Interviewer: The target is the transcription antitermination protein NusB from Salmonella gallinarum, and the site is a mostly helical surface. Its sequence is: MKPAARRRARECAVQALYSWQLSQNDIADVEYQFLAEQDVKDVDVLYFRELLSGVATNSAYLDGLMKPYLSRLLEELGQVEKAVLRIALFELSKRSDVPYKVAINEAIELAKTFGAEDSHKFVNGVLDKAAPVIRPNKK

The starting design, an 81-residue minibinder, is: DIEAELRALAEAVIARYPEMMREAGIDVDRLRRNPESLPLVLLRLAEHARRRGSPDYREIKRLFQRVDELAERLARERRAQ

The predicted pose of the binder on its target:
């Protein structure tokens, strides 16, 4: 499994989850349309699908993991920040093959790529508090 | 009218970044028919611009922040109907 292909999968997942969060479409339809419209030859497509399905299936649980550490209401959270945090928390809680530091670092990079000027600081602040609760051994 | 504002912004983006939209594989006609997709188009343009080191990257991100607020308001209005 190539790290670069997984990074591309996370980037694609932010975009697809953004679309899903704003629409009332099923995640499967969002996934299908994304894959039909995008060049994904450098993407780990299986991991992309896992991220979409995993976040959508577990969204209430993932939101619960972040909610105690938000400085504002969940409803006030930007859609990009919400997608980035949902991916990171899914990896931390459900993907033991993704190392603790990798999940956090990748989330910061996604926030830099897609978020506002300070989004990465916000994301890092939330994960600094939530991640140790999810993975106390930090592995 | 939020949808009318999104449509006007979509036309402005089409006019401002025509080459980048072609390079990113953006279907301009689909965007015109569905202006509510503009925030997703801008996310794709931001990713494309970042990977290419484009000087437009920061401007595209700032525009996304504006459009994202409009899209969220539109989604809330549609849920209330």
């Amino acid at each position: 499994m190539k790290p670069a292909a997984r990074r591309r999968a996370r980037e694609c997942a932010v975009q697809a989850l953004y679309s899903w969060q704003l629409s009332q479409n099923d995640i499967a339809d969002v996934e299908y349309q994304f894959l039909a419209e995008q060049d994904v030859k450098d993407v780990d497509v299986l991991y992309f699908r896992e991220l979409l399905s995993g976040v959508a299936t577990n969204s209430a649980y993932l939101d619960g993991l972040m909610k105690p550490y938000l400085s504002r209401l969940l409803e006030e959270l930007g859609q990009v920040e919400k997608a980035v945090l949902r991916i990171a928390l899914f990896e931390l809680s459900k993907r033991s093959d993704v190392p603790y530091k990798v999940a956090i670092n990748e989330a910061i990079e996604l926030a830099k790529t897609f978020g506002a000027e300070d989004s990465h600081k916000f994301v890092n602040g939330v994960l600094d508090k939530a991640a140790p609760v999810i993975r106390p051994n930090k592995k | 009218d939020i949808e009318a504002e999104l449509r006007a912004l979509a036309e402005a983006v089409i006019a401002r970044y025509p080459e980048m939209m072609r390079e990113a594989g953006i279907d301009v006609d689909r965007l015109r028919r569905n202006p509510e997709s503009l925030p997703l188009v801008l996310l794709r343009l931001a990713e494309h611009a970042r990977r290419r080191g484009s000087p437009d990257y920061r401007e595209i991100k700032r525009l996304f922040q504006r459009v994202d607020e409009l899209a969220e308001r539109l989604a809330r209005e549609r849920r209330a109907q």

How do they meet?

Designer: Every structure and outcome here is a model's prediction, with nothing measured. Mainly through helices 4 and 5, the binder covers NusB's Tyr18, Val80 and Phe114 and their polar neighbours.

Interviewer: The first step swaps three binder residues: Glu3Leu, Arg30Lys and Asp68Ser. Glu3 has no lasting contact, Arg30 forms a salt bridge with NusB's Glu37, and Asp68 packs against and hydrogen-bonds to its Tyr18. Should these go into affinity maturation?

Designer: They're optional; predicted binding seems unaffected, so the starting design remains the current lead. Leu3 and Lys30 make no steady contact, and binder Arg50 loses its polar links. Ser68 keeps the hydrogen bond, which may limit the cost.

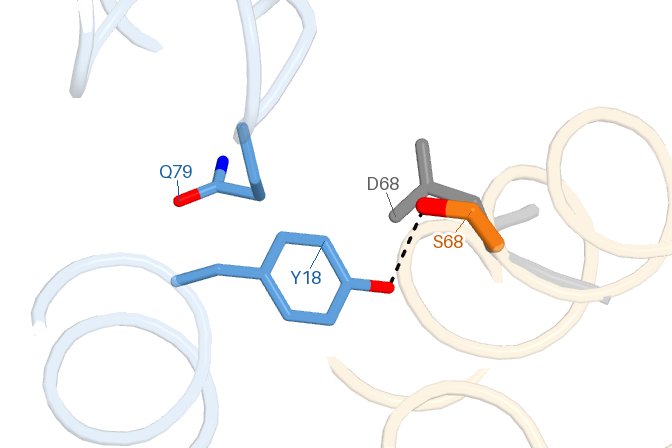
Asp68Ser near NusB's Tyr18 and Gln79, with the old side chain gray, the new one orange and target residues blue. Here and below, any dashes link polar atoms that lie close in one sampled model; some don't hold up in repeat predictions, and the text doesn't count them.

Interviewer: Next come Ala24Val, Leu40Val and Arg76Glu. Only Leu40, on helix 4, touches NusB, at Gln15. Which way does binding change, if at all?

Designer: Upward: predicted binding improves, and this becomes the current lead. Val40 rests against NusB's Tyr18, and binder Ala75 gains contact with NusB's Leu22. The shorter valine may let the helices settle better, though no swap is isolated.

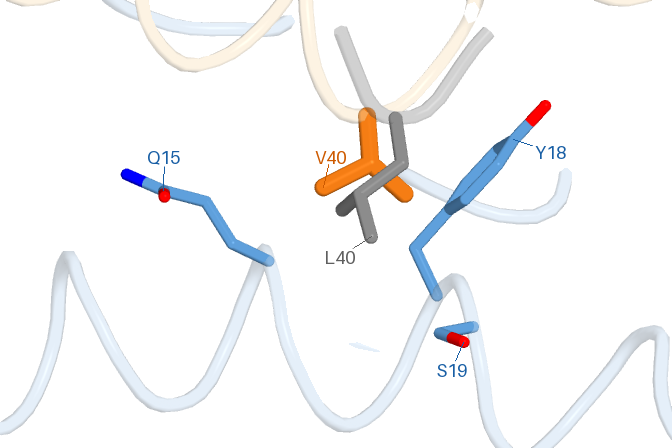
Leu40Val beside NusB's Gln15, Tyr18 and Ser19.

Interviewer: Binder Arg50, on helix 4, pairs with NusB's Glu109, lies against Lys112 and Thr113, and hydrogen-bonds to the latter. Would Arg50Tyr make a poorer binder?

Designer: No, one predicted to be about as good, and the swap isn't kept. Tyrosine retains the packing without the polar links, suggesting that those links are dispensable.

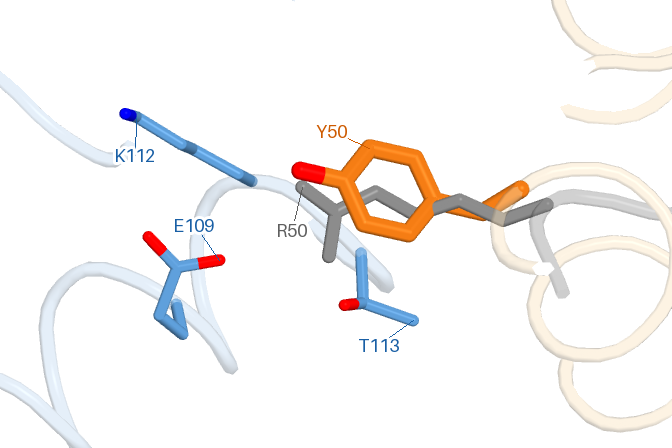
Arg50Tyr with NusB's Glu109, Lys112 and Thr113.

Interviewer: Binder Glu47, on helix 4, pairs with NusB's Arg8, hydrogen-bonds to Gln15, and touches Phe114 and the like-charged Glu11. On helix 5, Ala71 grazes NusB's Tyr18 and Leu22, while Glu72 meets its Gln79. Where do Glu47Gln, Ala71Gly and Glu72Leu push binding?

Designer: Downward, by prediction, so they're dropped. Gln47 hydrogen-bonds to Glu11 and Gln15 but loses the salt bridge, Gly71 has no stable contact, and Leu72 only brushes Leu22. Glycine may loosen helix 5, but the effects can't be separated.

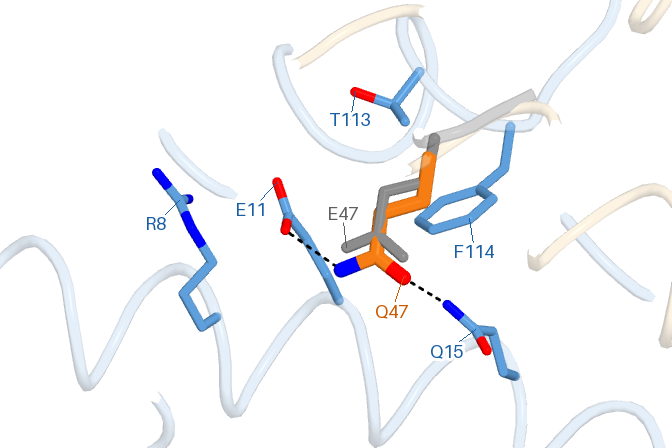
Glu47Gln among NusB's Arg8, Glu11, Gln15, Thr113 and Phe114.

Interviewer: Binder Leu43 sits against NusB's Gln15, Tyr18, Val80 and Phe114. From helix 5, Phe64 also covers Tyr18 and Val80, and Asp68 bonds to Tyr18. Would Leu43Gln, Phe64Glu and Asp68Asn be a step backward?

Designer: Yes, modelled binding worsens greatly, and the current lead stands. No reliable bound arrangement emerges, so there are no contacts to read. Plausibly, burying polar groups against this hydrophobic patch costs too much lost hydration.

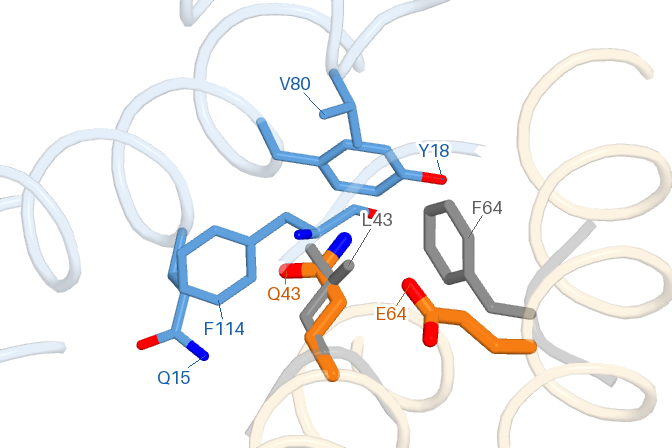
Leu43Gln and Phe64Glu with NusB's Gln15, Tyr18, Val80 and Phe114.

Interviewer: Binder Glu47 still engages NusB's Arg8, Gln15 and Phe114, close to Glu11. Would you estimate that Glu47Ala improves, impairs or maintains binding?

Designer: It likely improves it, the model says, and it joins the current lead. Ala47 keeps the Phe114 contact, and binder Arg51 gains a salt bridge with Glu11. Removing a carboxylate from beside another probably outweighs the lost polar bonds.

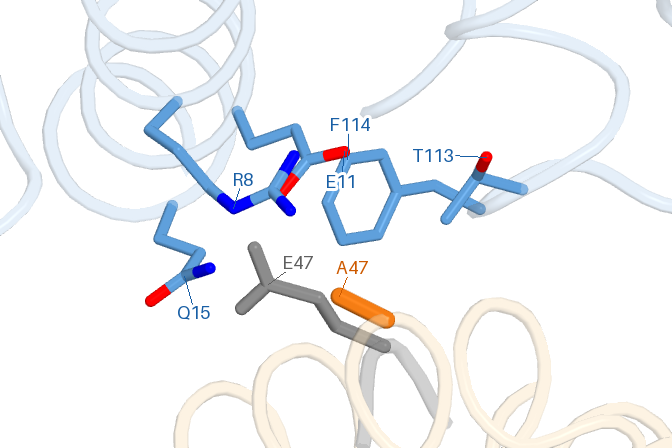
Glu47Ala among NusB's Arg8, Glu11, Gln15, Thr113 and Phe114.

Interviewer: Binder Arg44 hydrogen-bonds to NusB's Gln38, Ala47 touches its Phe114, and Ala75 its Leu22. Do Arg44Asp, Ala47Val and Ala75Met belong in affinity maturation?

Designer: No; they seem to undermine predicted binding severely and are left out. Asp44 bonds to NusB's Gln15 and Gln38, Val47 meets Gln15 and Phe114, and Met75 stays on Leu22. Binder Arg51 trades NusB's Glu11 for its Asp42. These contacts hardly explain so large a loss, though a new negative charge near an acidic surface may contribute.

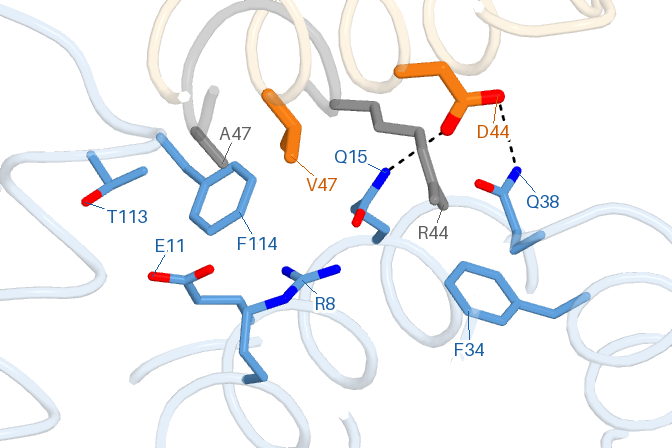
Arg44Asp and Ala47Val with NusB residues including Glu11, Gln15, Gln38 and Phe114.

Interviewer: Binder Arg30, on helix 3, now leans on NusB's Glu37. For Arg30Leu, what is the direction of any change?

Designer: There's no computed shift either way, so arginine stays. Leucine only skims Glu37, suggesting this contact contributes little.

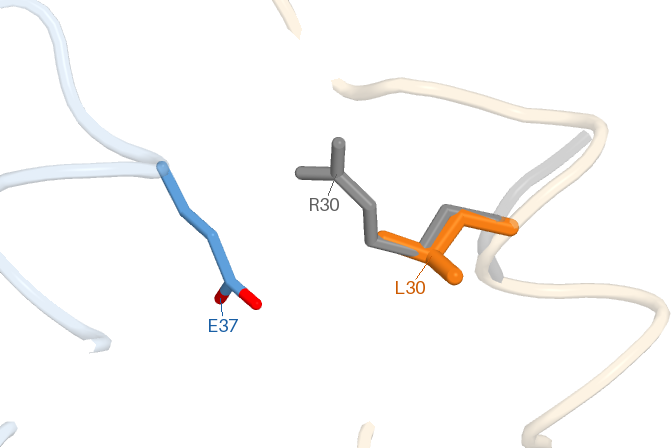
Arg30Leu beside NusB's Glu37.

Interviewer: Binder Leu43 and Phe64 cover the patch around NusB's Tyr18, while Arg50 pairs with its Glu109. Suppose Leu43His, Arg50Glu and Phe64Leu were present. Would the binder be poorer?

Designer: Yes, far poorer in the prediction, and none is kept. The model can't place the binder with confidence. Histidine adds polarity, leucine removes an aromatic face, and glutamate could repel Glu109; any of them might be responsible.

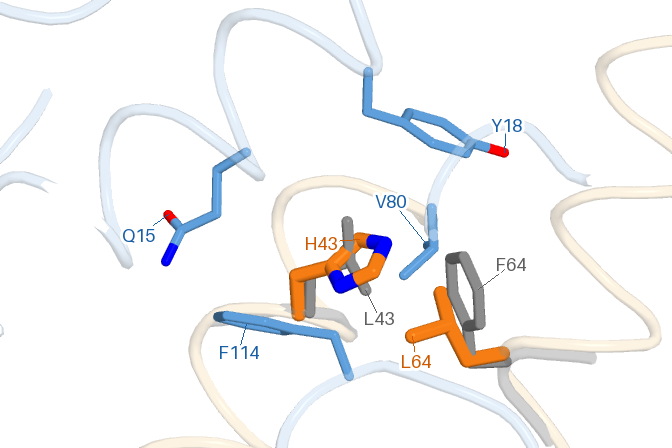
Leu43His and Phe64Leu, laid onto the earlier design's pose, with NusB's Gln15, Tyr18, Val80 and Phe114.

Interviewer: Binder Arg51 pairs with NusB's Glu11 while lying against its like-charged Arg8. Arg30 touches NusB's Glu37, and Glu3 has no partner. In which direction do Glu3Arg, Arg30Lys and Arg51Lys push binding?

Designer: Nowhere; predicted binding stays put, as does the current lead. Arg3 remains free, Lys30 forms a salt bridge with Glu37, and Lys51 loses the one with Glu11. The changes may cancel, or each may be minor.

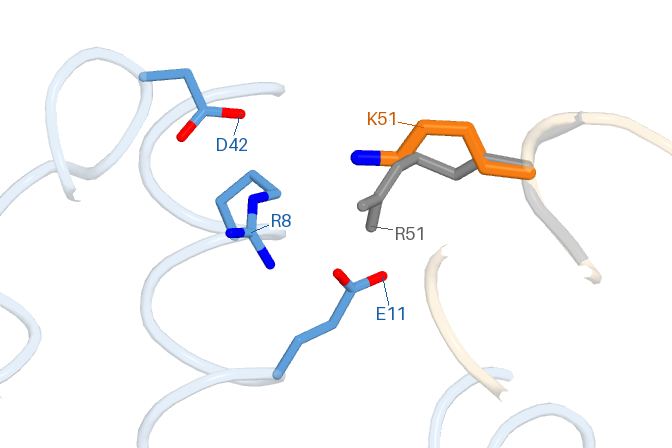
Arg51Lys near NusB's Arg8, Glu11 and Asp42.

Interviewer: Ile26, in a binder loop, has no steady contact. On helix 5, Tyr57 hydrogen-bonds to the backbone of NusB's Lys112, and Glu72 to its Gln79. Would Ile26Val, Tyr57Phe and Glu72Val set the binder back?

Designer: No, they're a predicted step forward, and all enter the current lead. Phe57 rests on NusB's Thr113, Val72 grazes Leu22 and Gln79, and Val26 stays clear. Binder Lys61 also reaches Thr113, and Arg50 bonds to the backbone of NusB's Glu109. Losing the hydroxyl may allow a closer fit, but the credit belongs to the set.

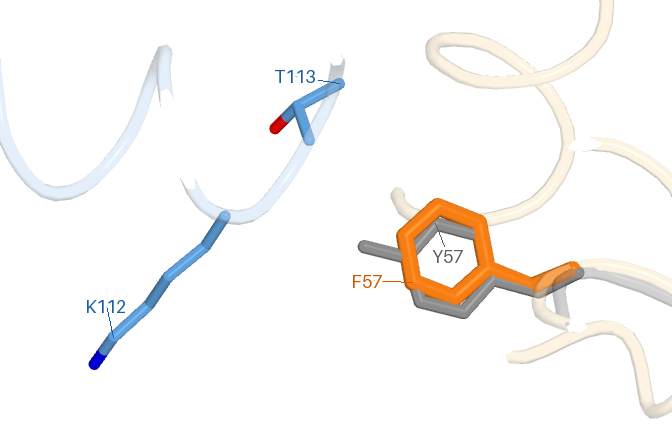
Tyr57Phe beside NusB's Lys112 and Thr113.

Interviewer: Binder Arg30 now has both packing and a salt bridge with NusB's Glu37. Does Arg30Lys alone improve, impair or maintain binding?

Designer: It's expected to maintain it, and isn't adopted. Lysine preserves the salt bridge at what looks like a tolerant position.

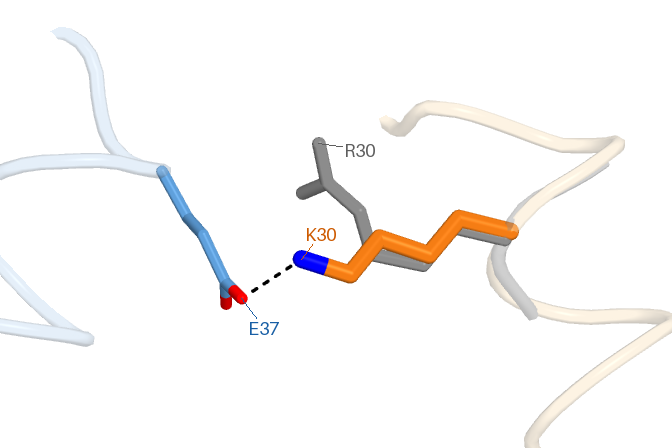
Arg30Lys beside NusB's Glu37.

Interviewer: Binder Ala47 touches just NusB's Phe114. Should Ala47Leu go into affinity maturation?

Designer: It's optional; computed binding seems unchanged, so alanine remains. Leucine additionally reaches NusB's Glu11 and Thr113. There is apparently room for it, but added contact needn't bring added benefit.

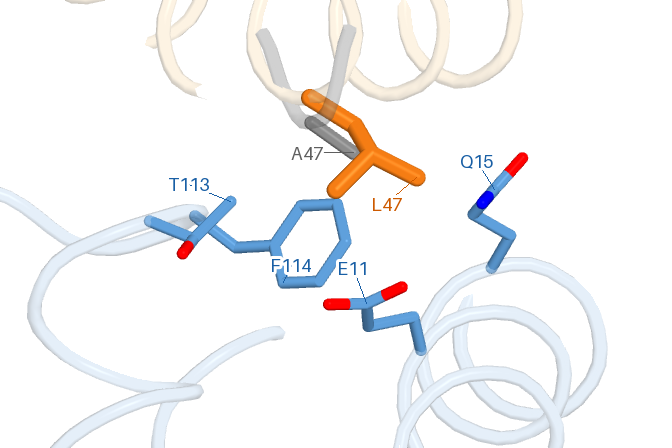
Ala47Leu among NusB's Glu11, Gln15, Thr113 and Phe114.

Interviewer: Binder Arg50 and Arg51 pair with NusB's Glu109 and Glu11 respectively, while Arg79 brushes its Leu22 and Gln24. Which way does binding move with Arg50Trp, Arg51Leu and Arg79His?

Designer: Downward: modelled binding deteriorates, and they're discarded. Trp50 lies on Thr113 of NusB, Leu51 scarcely reaches Arg8, and His79 meets Gln24. Both salt bridges vanish. Earlier steps tolerate losing either, so losing both may be the trouble, though the new side chains could also matter.

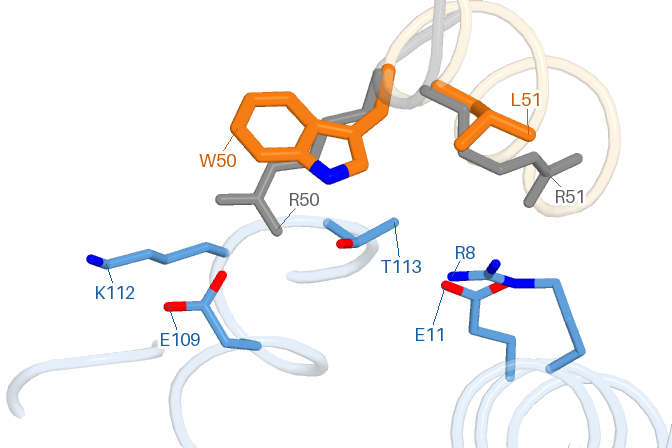
Arg50Trp and Arg51Leu with NusB's Arg8, Glu11, Glu109, Lys112 and Thr113.

Interviewer: Binder Asp68 still packs against NusB's Tyr18 and hydrogen-bonds to it. With Asp68Ile, would this be a poorer binder?

Designer: Yes, a much poorer one by prediction, so aspartate stays. Isoleucine touches Tyr18, but its side chain can't hydrogen-bond, and the binder loses packing on NusB's Glu37 and Leu22. Since the earlier serine variant keeps the bond and holds level, the tyrosine probably needs a polar partner.

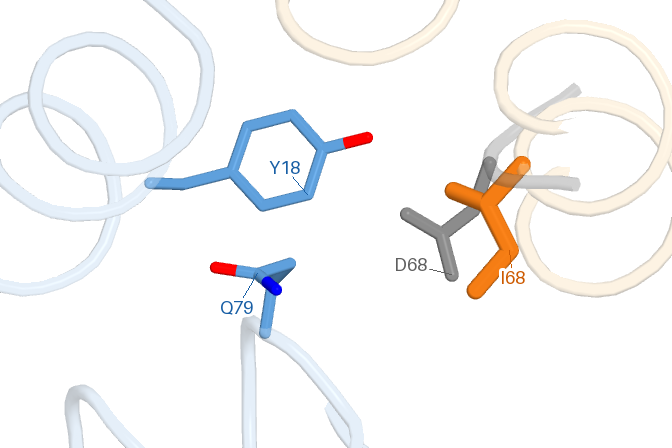
Asp68Ile near NusB's Tyr18 and Gln79.

Interviewer: Take Arg30Pro, Asp68Leu and Ala71Ile. Arg30 pairs with NusB's Glu37, Asp68 bonds to its Tyr18, and Ala71 skims Tyr18 and Leu22. Where do these push binding?

Designer: Sharply downward in the model, leaving the current lead unchanged. Pro30 and Ile71 make no lasting contact, and Leu68 meets Tyr18 without the hydrogen bond. That echoes Asp68Ile, although proline may also disturb helix 3.

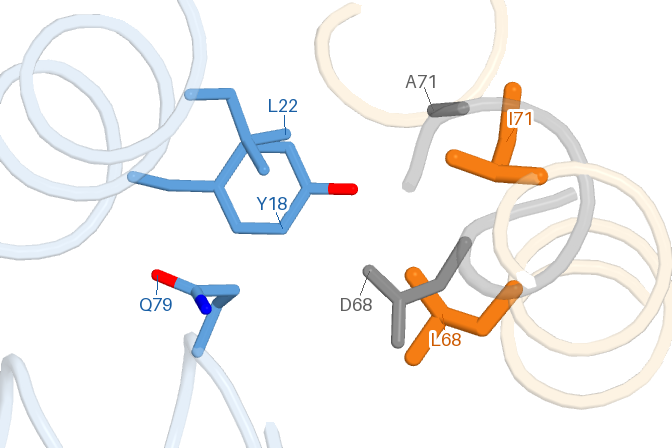
Asp68Leu and Ala71Ile with NusB's Tyr18, Leu22 and Gln79.

Interviewer: Binder Arg44 lies against NusB's Gln15 and bonds to Gln38, Ala47 touches its Phe114, and Ala75 its Leu22. Would Arg44Thr, Ala47Ser and Ala75Val be a step backward?

Designer: No, the prediction is more like standing still, and they aren't carried forward. Thr44 hydrogen-bonds to both glutamines, Ser47 keeps Phe114 and bonds to NusB's Glu11, and Val75 only grazes Leu22. Thr44 has the same partners as the earlier Asp44, hinting that charge hurts that variant, though the accompanying swaps differ.

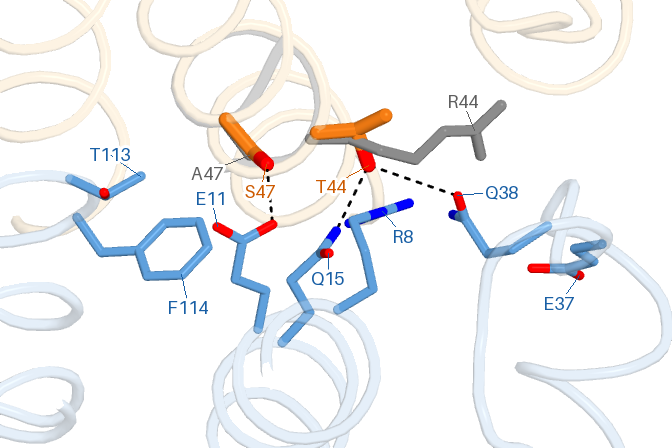
Ala47Ser and Arg44Thr with NusB residues including Glu11, Gln15, Gln38 and Phe114.

Interviewer: Which design comes out best overall?

Designer: The one carrying Ala24Val, Ile26Val, Leu40Val, Glu47Ala, Tyr57Phe, Glu72Val and Arg76Glu. It's predicted to bind far better than the start, with a confidently modelled interface. Its sequence is: DIEAELRALAEAVIARYPEMMREVGVDVDRLRRNPESLPVVLLRLAAHARRRGSPDFREIKRLFQRVDELAVRLAEERRAQ

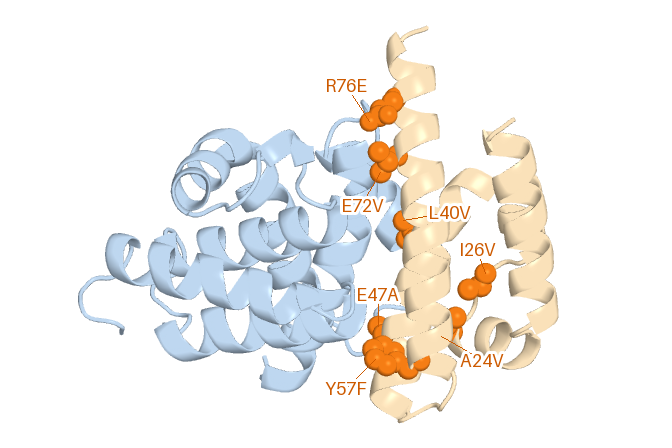
The whole final complex, with NusB pale blue, the binder pale orange and side chains that differ from the start as orange spheres.

Interviewer: So what does NusB want from a binder?

Designer: The predictions favor a hydrophobic centre, with binder Leu43 and Phe64 covering NusB's Tyr18, Val80 and Phe114, and a hydrogen-bonding partner for Tyr18 at binder position 68, such as aspartate. At binder position 47, beside NusB's Glu11, they favor an uncharged residue, with alanine sufficient and leucine comparable. Binder Val40 and Phe57 supply nonpolar packing, though each is supported only as part of a group. Around that centre, they favor keeping at least one salt bridge from binder Arg50 or Arg51, while position 30 accepts arginine, lysine or leucine.

They argue most directly against glutamate at binder position 47 and a nonpolar side chain at 68. Less certainly, since those swaps come in groups, they discourage polar replacements at 43 and 64, acids at 44 and 50, and glycine or proline within the helices.